Fitting a helical minibinder to an Oscillibacter zinc-ribbon protein

How can a small protein grip a site where greasy side chains lie among charged ones? It has to cover the nonpolar patches without crowding them or stranding a charge away from water. That is the problem posed by this largely helical site on a zinc-ribbon domain-containing protein from Oscillibacter.

The target sequence is: MDERLQEILDTVQKTAVEMGSAAGDLISAAGQRASSMLSVSKLNVRAADLKAQRSVLLQEVGSMVYGTHVGQIADSDTLLEKLREIDRVNQEIDRVNAEITRLRQSARVCPLCGADAKPGDTFCRHCGTRL

The starting binder, a 94-residue minibinder with three helices, is: SVLREFKRIMNKYKKKFKNSIVEIGKEIGDEEYQRELTRELDSKFEKFFKYVDKYSGPLSEDERRFFLADEMGEFAFKMYEFMKKAILEARRRQ

All structures and binding effects here are computed rather than measured. Each candidate is compared with the parent sequence, the best design up to that point. Residues are the binder's unless identified as the target's.

1. If F17L/E63A/L68K were built, would it outbind the parent sequence? Probably not; it is predicted to fall short. In helix 1, L17 keeps target T15 and adds target V12. In helix 3, A63 gives up a backbone hydrogen bond to target S41 and a salt bridge with target R104, while K68 stays peripheral. The binder also shifts position, making blame hard to assign.

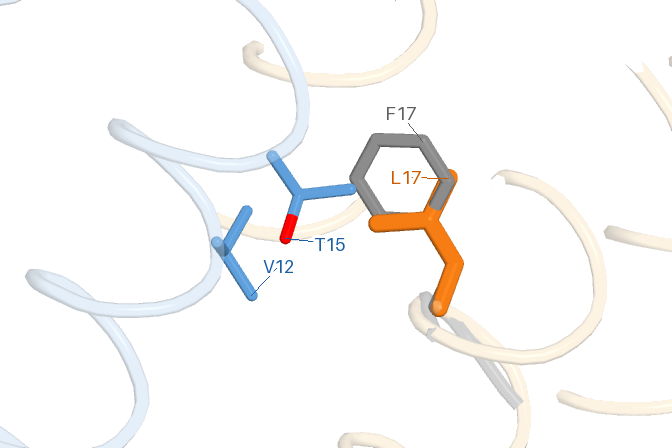
F17L near target V12 and T15, with the old binder laid onto the new pose, the old side chain gray, the new one orange and target residues blue. Only one of the repeated predictions is pictured each time, with dashes for its possible hydrogen bonds; the discussion ignores those that don't recur across predictions.

2. What is the binding outcome of Y13N/A69V/M83W? A large predicted reduction. N13 in helix 1 loses the tyrosine's contact with target E18. In helix 3, V69 trades target L26 for L38, and W83 reaches only target V12, as methionine does. M72 and A76 come away from target M19, suggesting that added bulk disturbs a close fit.

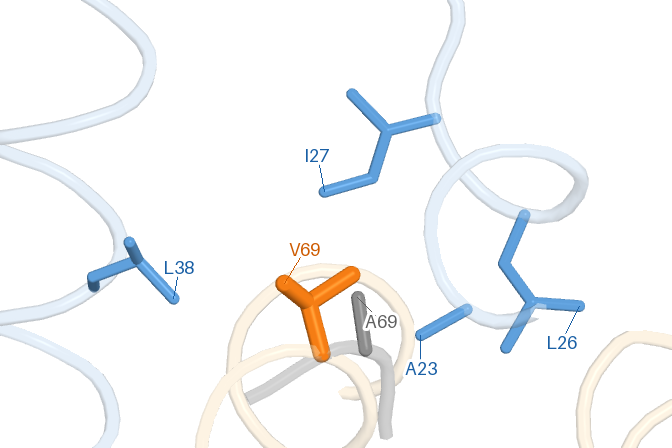
A69V beside target A23, L26, I27 and L38.

3. Would I regret ordering E5K/G73I/E81L? No, modelled binding improves, and this becomes the parent sequence. In helix 1, K5 lies against target D25 and L26 and hydrogen-bonds to the D25 backbone, putting a positive charge near an acid. In helix 3, I73 meets target G20, A23 and M37, plausibly filling space that glycine leaves empty, while L81 grazes target A48. The gain comes despite E63 losing its polar contacts.

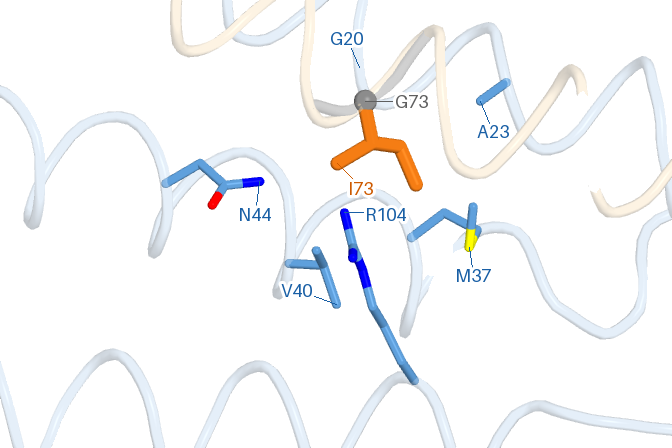
G73I near target G20, A23 and M37, with the old binder laid onto the new pose.

4. True or false: F6N/M72Y/I87V makes a weaker binder? True, by prediction. N6 in helix 1 abandons the phenylalanine's contact with target L26. In helix 3, Y72 leaves target M19 for A22 and L26, and the shorter V87 no longer reaches target I8. Thinner nonpolar coverage is a likely cause.

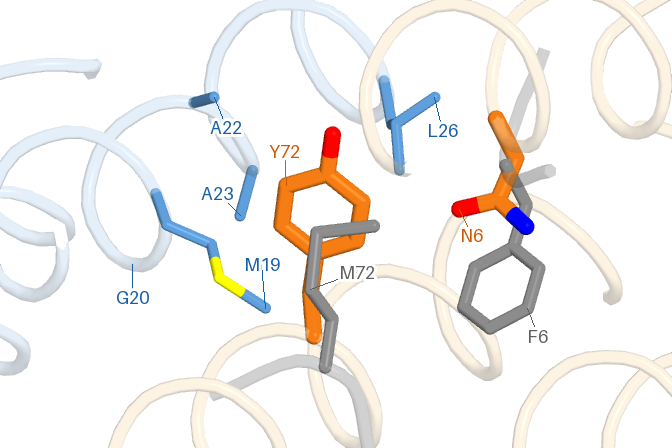
M72Y and F6N beside target M19, A22, A23 and L26.

5. Frankly, is E27M/I73W/R91Y bad news for binding? Yes, predicted binding suffers. M27 in helix 1 keeps target R4 and L5 but drops target M1. W73 exchanges target A23 and M37 for V40 and R104, perhaps because its ring is too large for the isoleucine's place. Near the end of helix 3, Y91 still touches target D2 but cannot form arginine's salt bridge.

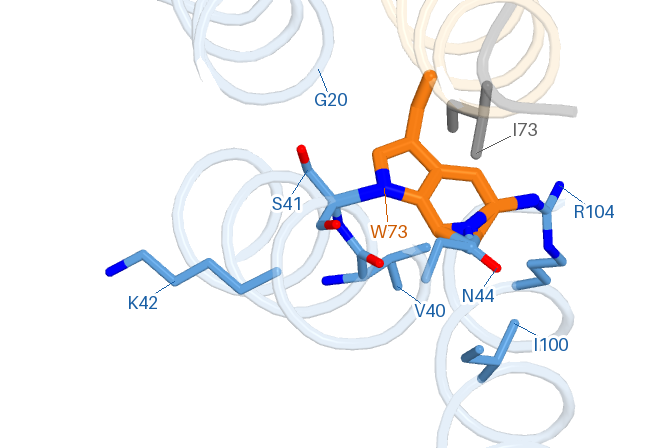
I73W among target G20, V40 and R104.

6. What is the verdict on R65Y/D70E/F77W: help, hindrance or neither? A hindrance, in the models. All three lie in helix 3. Y65 keeps target L26 but swaps target I27 for A30, and E70 finds no steady partner. W77 loses the phenylalanine's contacts with target N44 and A48. Nearby, V2 and K5 slip off target L26, so the larger side chains seem to buy no better fit.

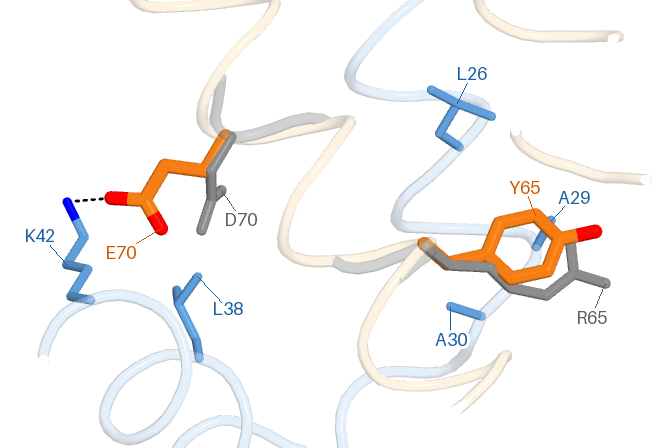
R65Y and D70E near target L26, A30, L38 and K42, with the old binder laid onto the new pose.

7. Would a binder carrying M10I/E23Q/F66G/A69L beat the parent sequence? Probably not; its computed binding is weaker. In helix 1, I10 and Q23 retain target M19 and I8, respectively. In helix 3, G66 forfeits target I27 and P111, and glycine tends to destabilize helices. L69 keeps only target A23, losing L26 and I27. As with valine, a larger residue may not fit where alanine nestles.

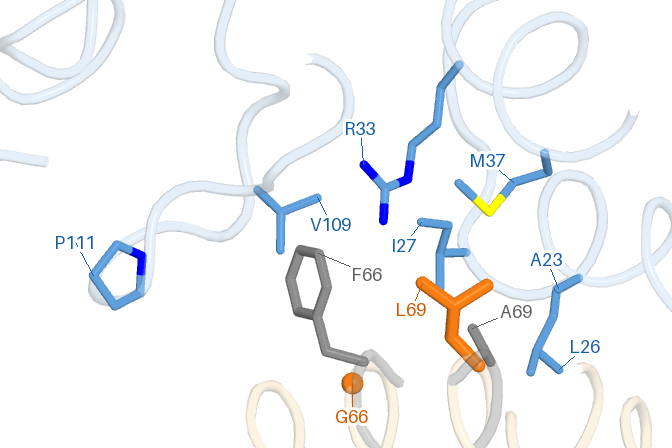
A69L and F66G near target A23, L26, I27 and P111.

8. What does F17Y/D62M/I73L do to binding? No meaningful shift is predicted, so the parent sequence stays. Y17 keeps target T15 and M19 but loses A16, and M62, early in helix 3, only brushes target P111. L73 holds target G20 while exchanging A23 and M37 for V40 and S41. Medium-sized side chains apparently have more than one way to sit here.

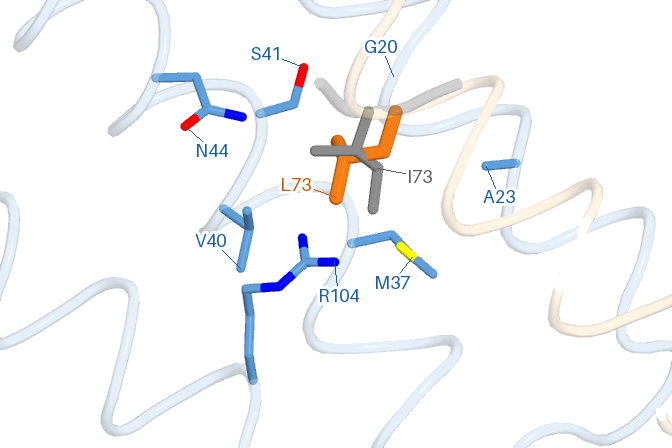
I73L near target G20, A23, M37, V40 and S41.

9. Is E23K/D62A/I87T an order I would regret? Not really; predicted binding is about the same, and the mutations are not kept. K23 touches target I8 just as glutamate does, suggesting that the side chain's nonpolar stem supplies this contact. A62 lets go of target P111, and T87 retains target I8 and L9 but not L5. Those losses appear tolerable in this combination.

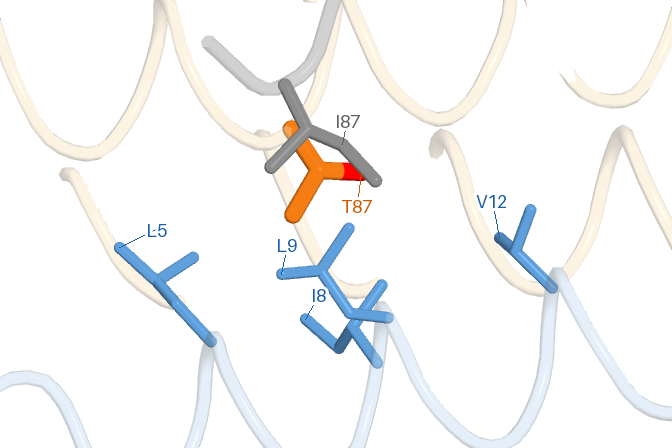
I87T beside target L5, I8, L9 and V12.

10. True or false: M72I/E74W/Y80N/A90L weakens binding? True, and the predicted loss is large. In the parent's helix 3, Y80 spans target V12, Q13, A16, V45, A48 and D49, hydrogen-bonding to D49; N80 reaches only A16. I72 keeps methionine's partners, while W74 and L90 add nothing substantial. The binder shifts, and removal of the tyrosine ring is the leading suspect.

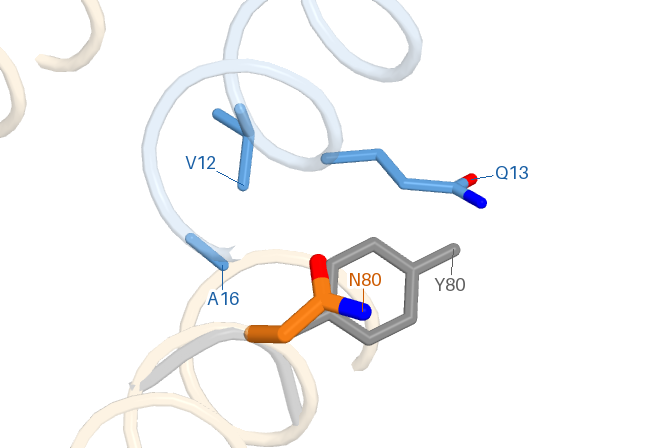
Y80N near target V12, Q13 and A16, with the old binder laid onto the new pose.

11. Plainly put, is S20L/D42N/F77A/R91N bad news? No, good news: predicted binding rises, making this the new parent sequence. In helix 1, L20 rests on target T11 and V12, which serine only skims, plausibly burying more nonpolar surface. N91 replaces the salt bridge to target D2 with a hydrogen bond to its backbone, keeps target L5 and adds M1. N42 in helix 2 has no steady target contact, and A77 largely relinquishes target N44 and A48.

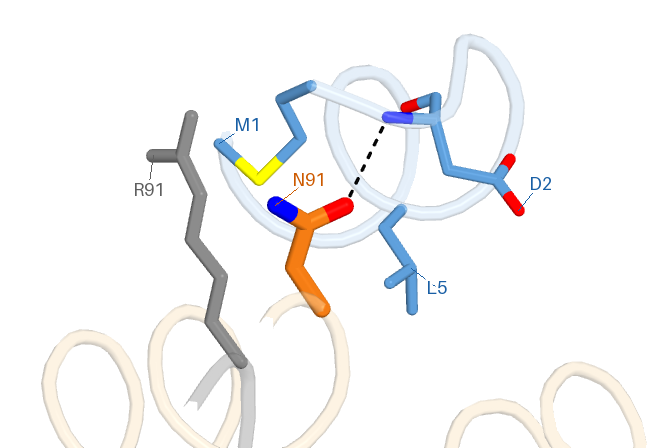
R91N beside target M1, D2 and L5.

12. Does E23H/M72R/Y80R help binding, hinder it, or neither? It is predicted to hinder it badly. H23 loses a salt bridge that glutamate makes with target R4 in this parent. R72 hydrogen-bonds to the backbone of target M19, but leaves target A23 and L26 and brings charge to a greasy patch. R80 touches only target A16, suggesting that length cannot replace the tyrosine's ring and hydroxyl.

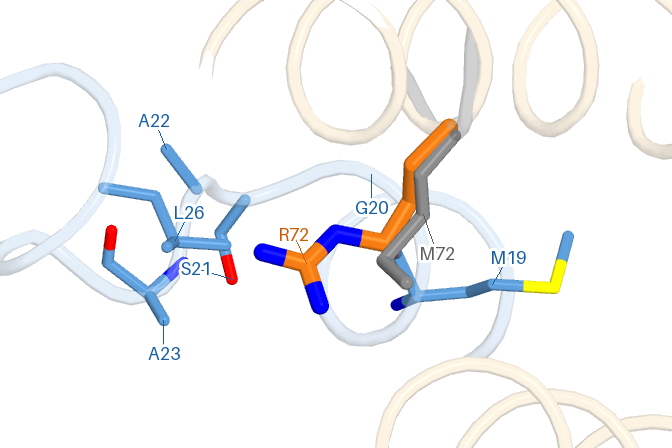
M72R near target M19, A22, A23 and L26, with the old binder laid onto the new pose.

13. Supposing E23L/E74T/L81Y/L88V were made, would it surpass the parent sequence? Probably not; modelled binding declines. L23 keeps target I8 but loses the salt bridge to target R4. In helix 3, T74 has no steady partner, V88 recedes from target M1, and Y81 moves from target A48 to K51 and A52. With Y80 actually gaining contacts, the cause is unclear.

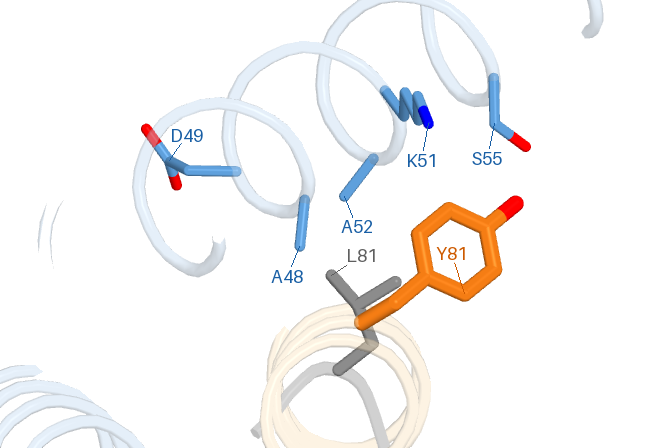
L81Y near target A48, K51 and A52.

14. How does binding respond to Y13F/K16L/F17W? With a predicted reduction. Along helix 1, F13 keeps the tyrosine's partners, and W17 keeps the phenylalanine's while adding a hydrogen bond to target T15. L16, however, loses both target T15 and a salt bridge with target E18. The new bond may not repay that loss or the cost of housing a bigger ring.

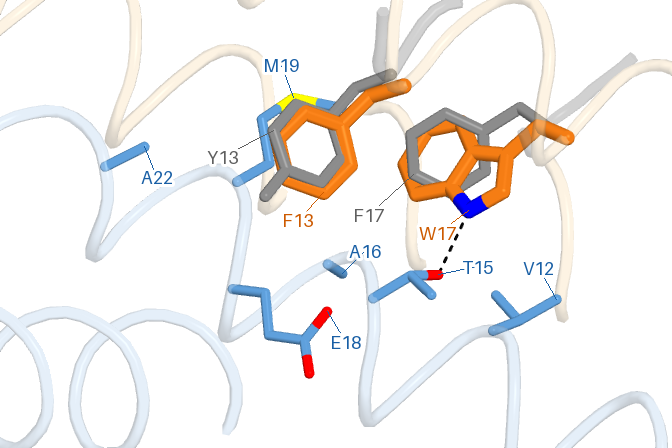
F17W and Y13F beside target T15, A16, E18 and M19.

15. Would ordering F66H/I73T/L81Y be cause for regret? No, binding is predicted to improve, and the mutations are carried forward. H66 keeps target I27 while releasing A30 and Q32. T73 touches less of the target than isoleucine but hydrogen-bonds to the backbone of target G20. Its smaller size may let the helices settle closer, since A69 regains target A23 and L26. Y81 meets target K51 and A52 as in candidate 13, which fares worse, so its own contribution remains uncertain.

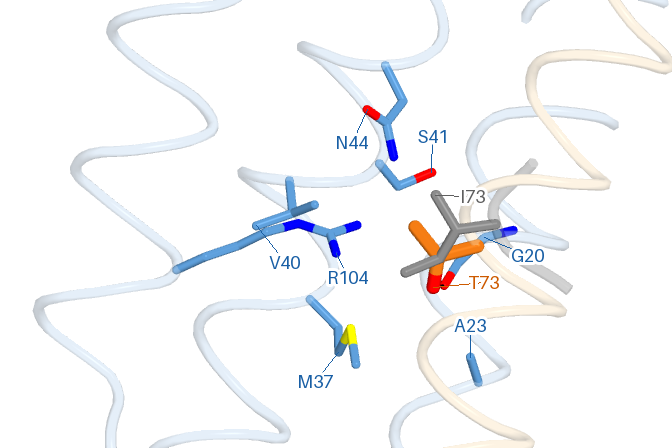
I73T near target G20, A23 and N44.

16. True or false: D70E/E74D/Y80H leaves the binder weaker? True, with a large computed drop. E70 gains a salt bridge to target R104, and D74 preserves the one glutamate makes. H80 keeps several of the tyrosine's partners but loses target L9 and V12 and the hydrogen bond to target D49. The smaller ring probably cannot span this site, and the extra charge pairing does not rescue the candidate.

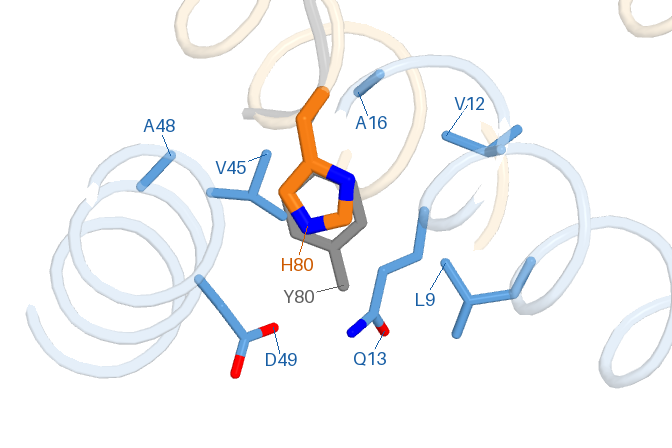
Y80H among target L9, V12, Q13, A16, V45, A48 and D49.

Candidate 15 is the best overall, with a confidently modelled interface and far better predicted binding than the start. It carries E5K/S20L/D42N/F66H/G73T/F77A/E81Y/R91N.

Its sequence is: SVLRKFKRIMNKYKKKFKNLIVEIGKEIGDEEYQRELTRELNSKFEKFFKYVDKYSGPLSEDERRHFLADEMTEFAAKMYYFMKKAILEANRRQ

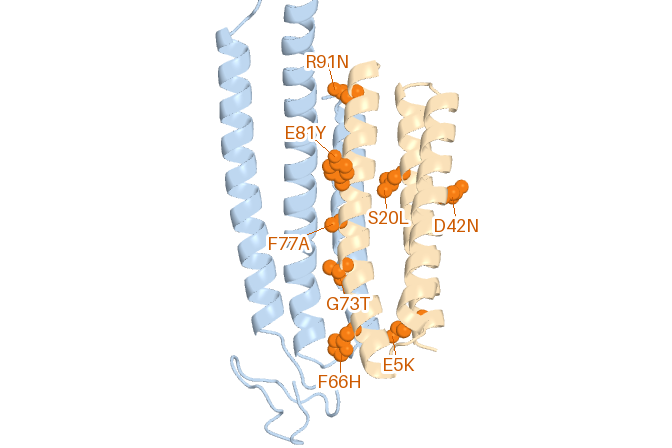
The whole final complex, with the target pale blue, the binder pale orange and side chains that differ from the start as orange spheres.

What does this target want from a binder? Because every mutation comes in a group, individual roles are inferences. The predictions most clearly favor tyrosine at 80, bridging target L9 and V12 to V45, A48 and D49; every candidate replacing it fares far worse. They also favor nonpolar coverage from helices 1 and 3: F6 on target L26, M10, Y13, F17 and M72 around target M19, and L20 and I87 along target L5 to V12.

Facing target G20 to I27, the models prefer modest size, with alanine at 69 and threonine or a medium aliphatic residue at 73. At the edges, they favor K5 and N91 hydrogen-bonding to the target backbone, and K16, E23 and E74 near opposite charges. They argue against enlarging 69, putting tryptophan at 73, charging 72, or giving up a well-fitted nonpolar contact for an extra salt bridge.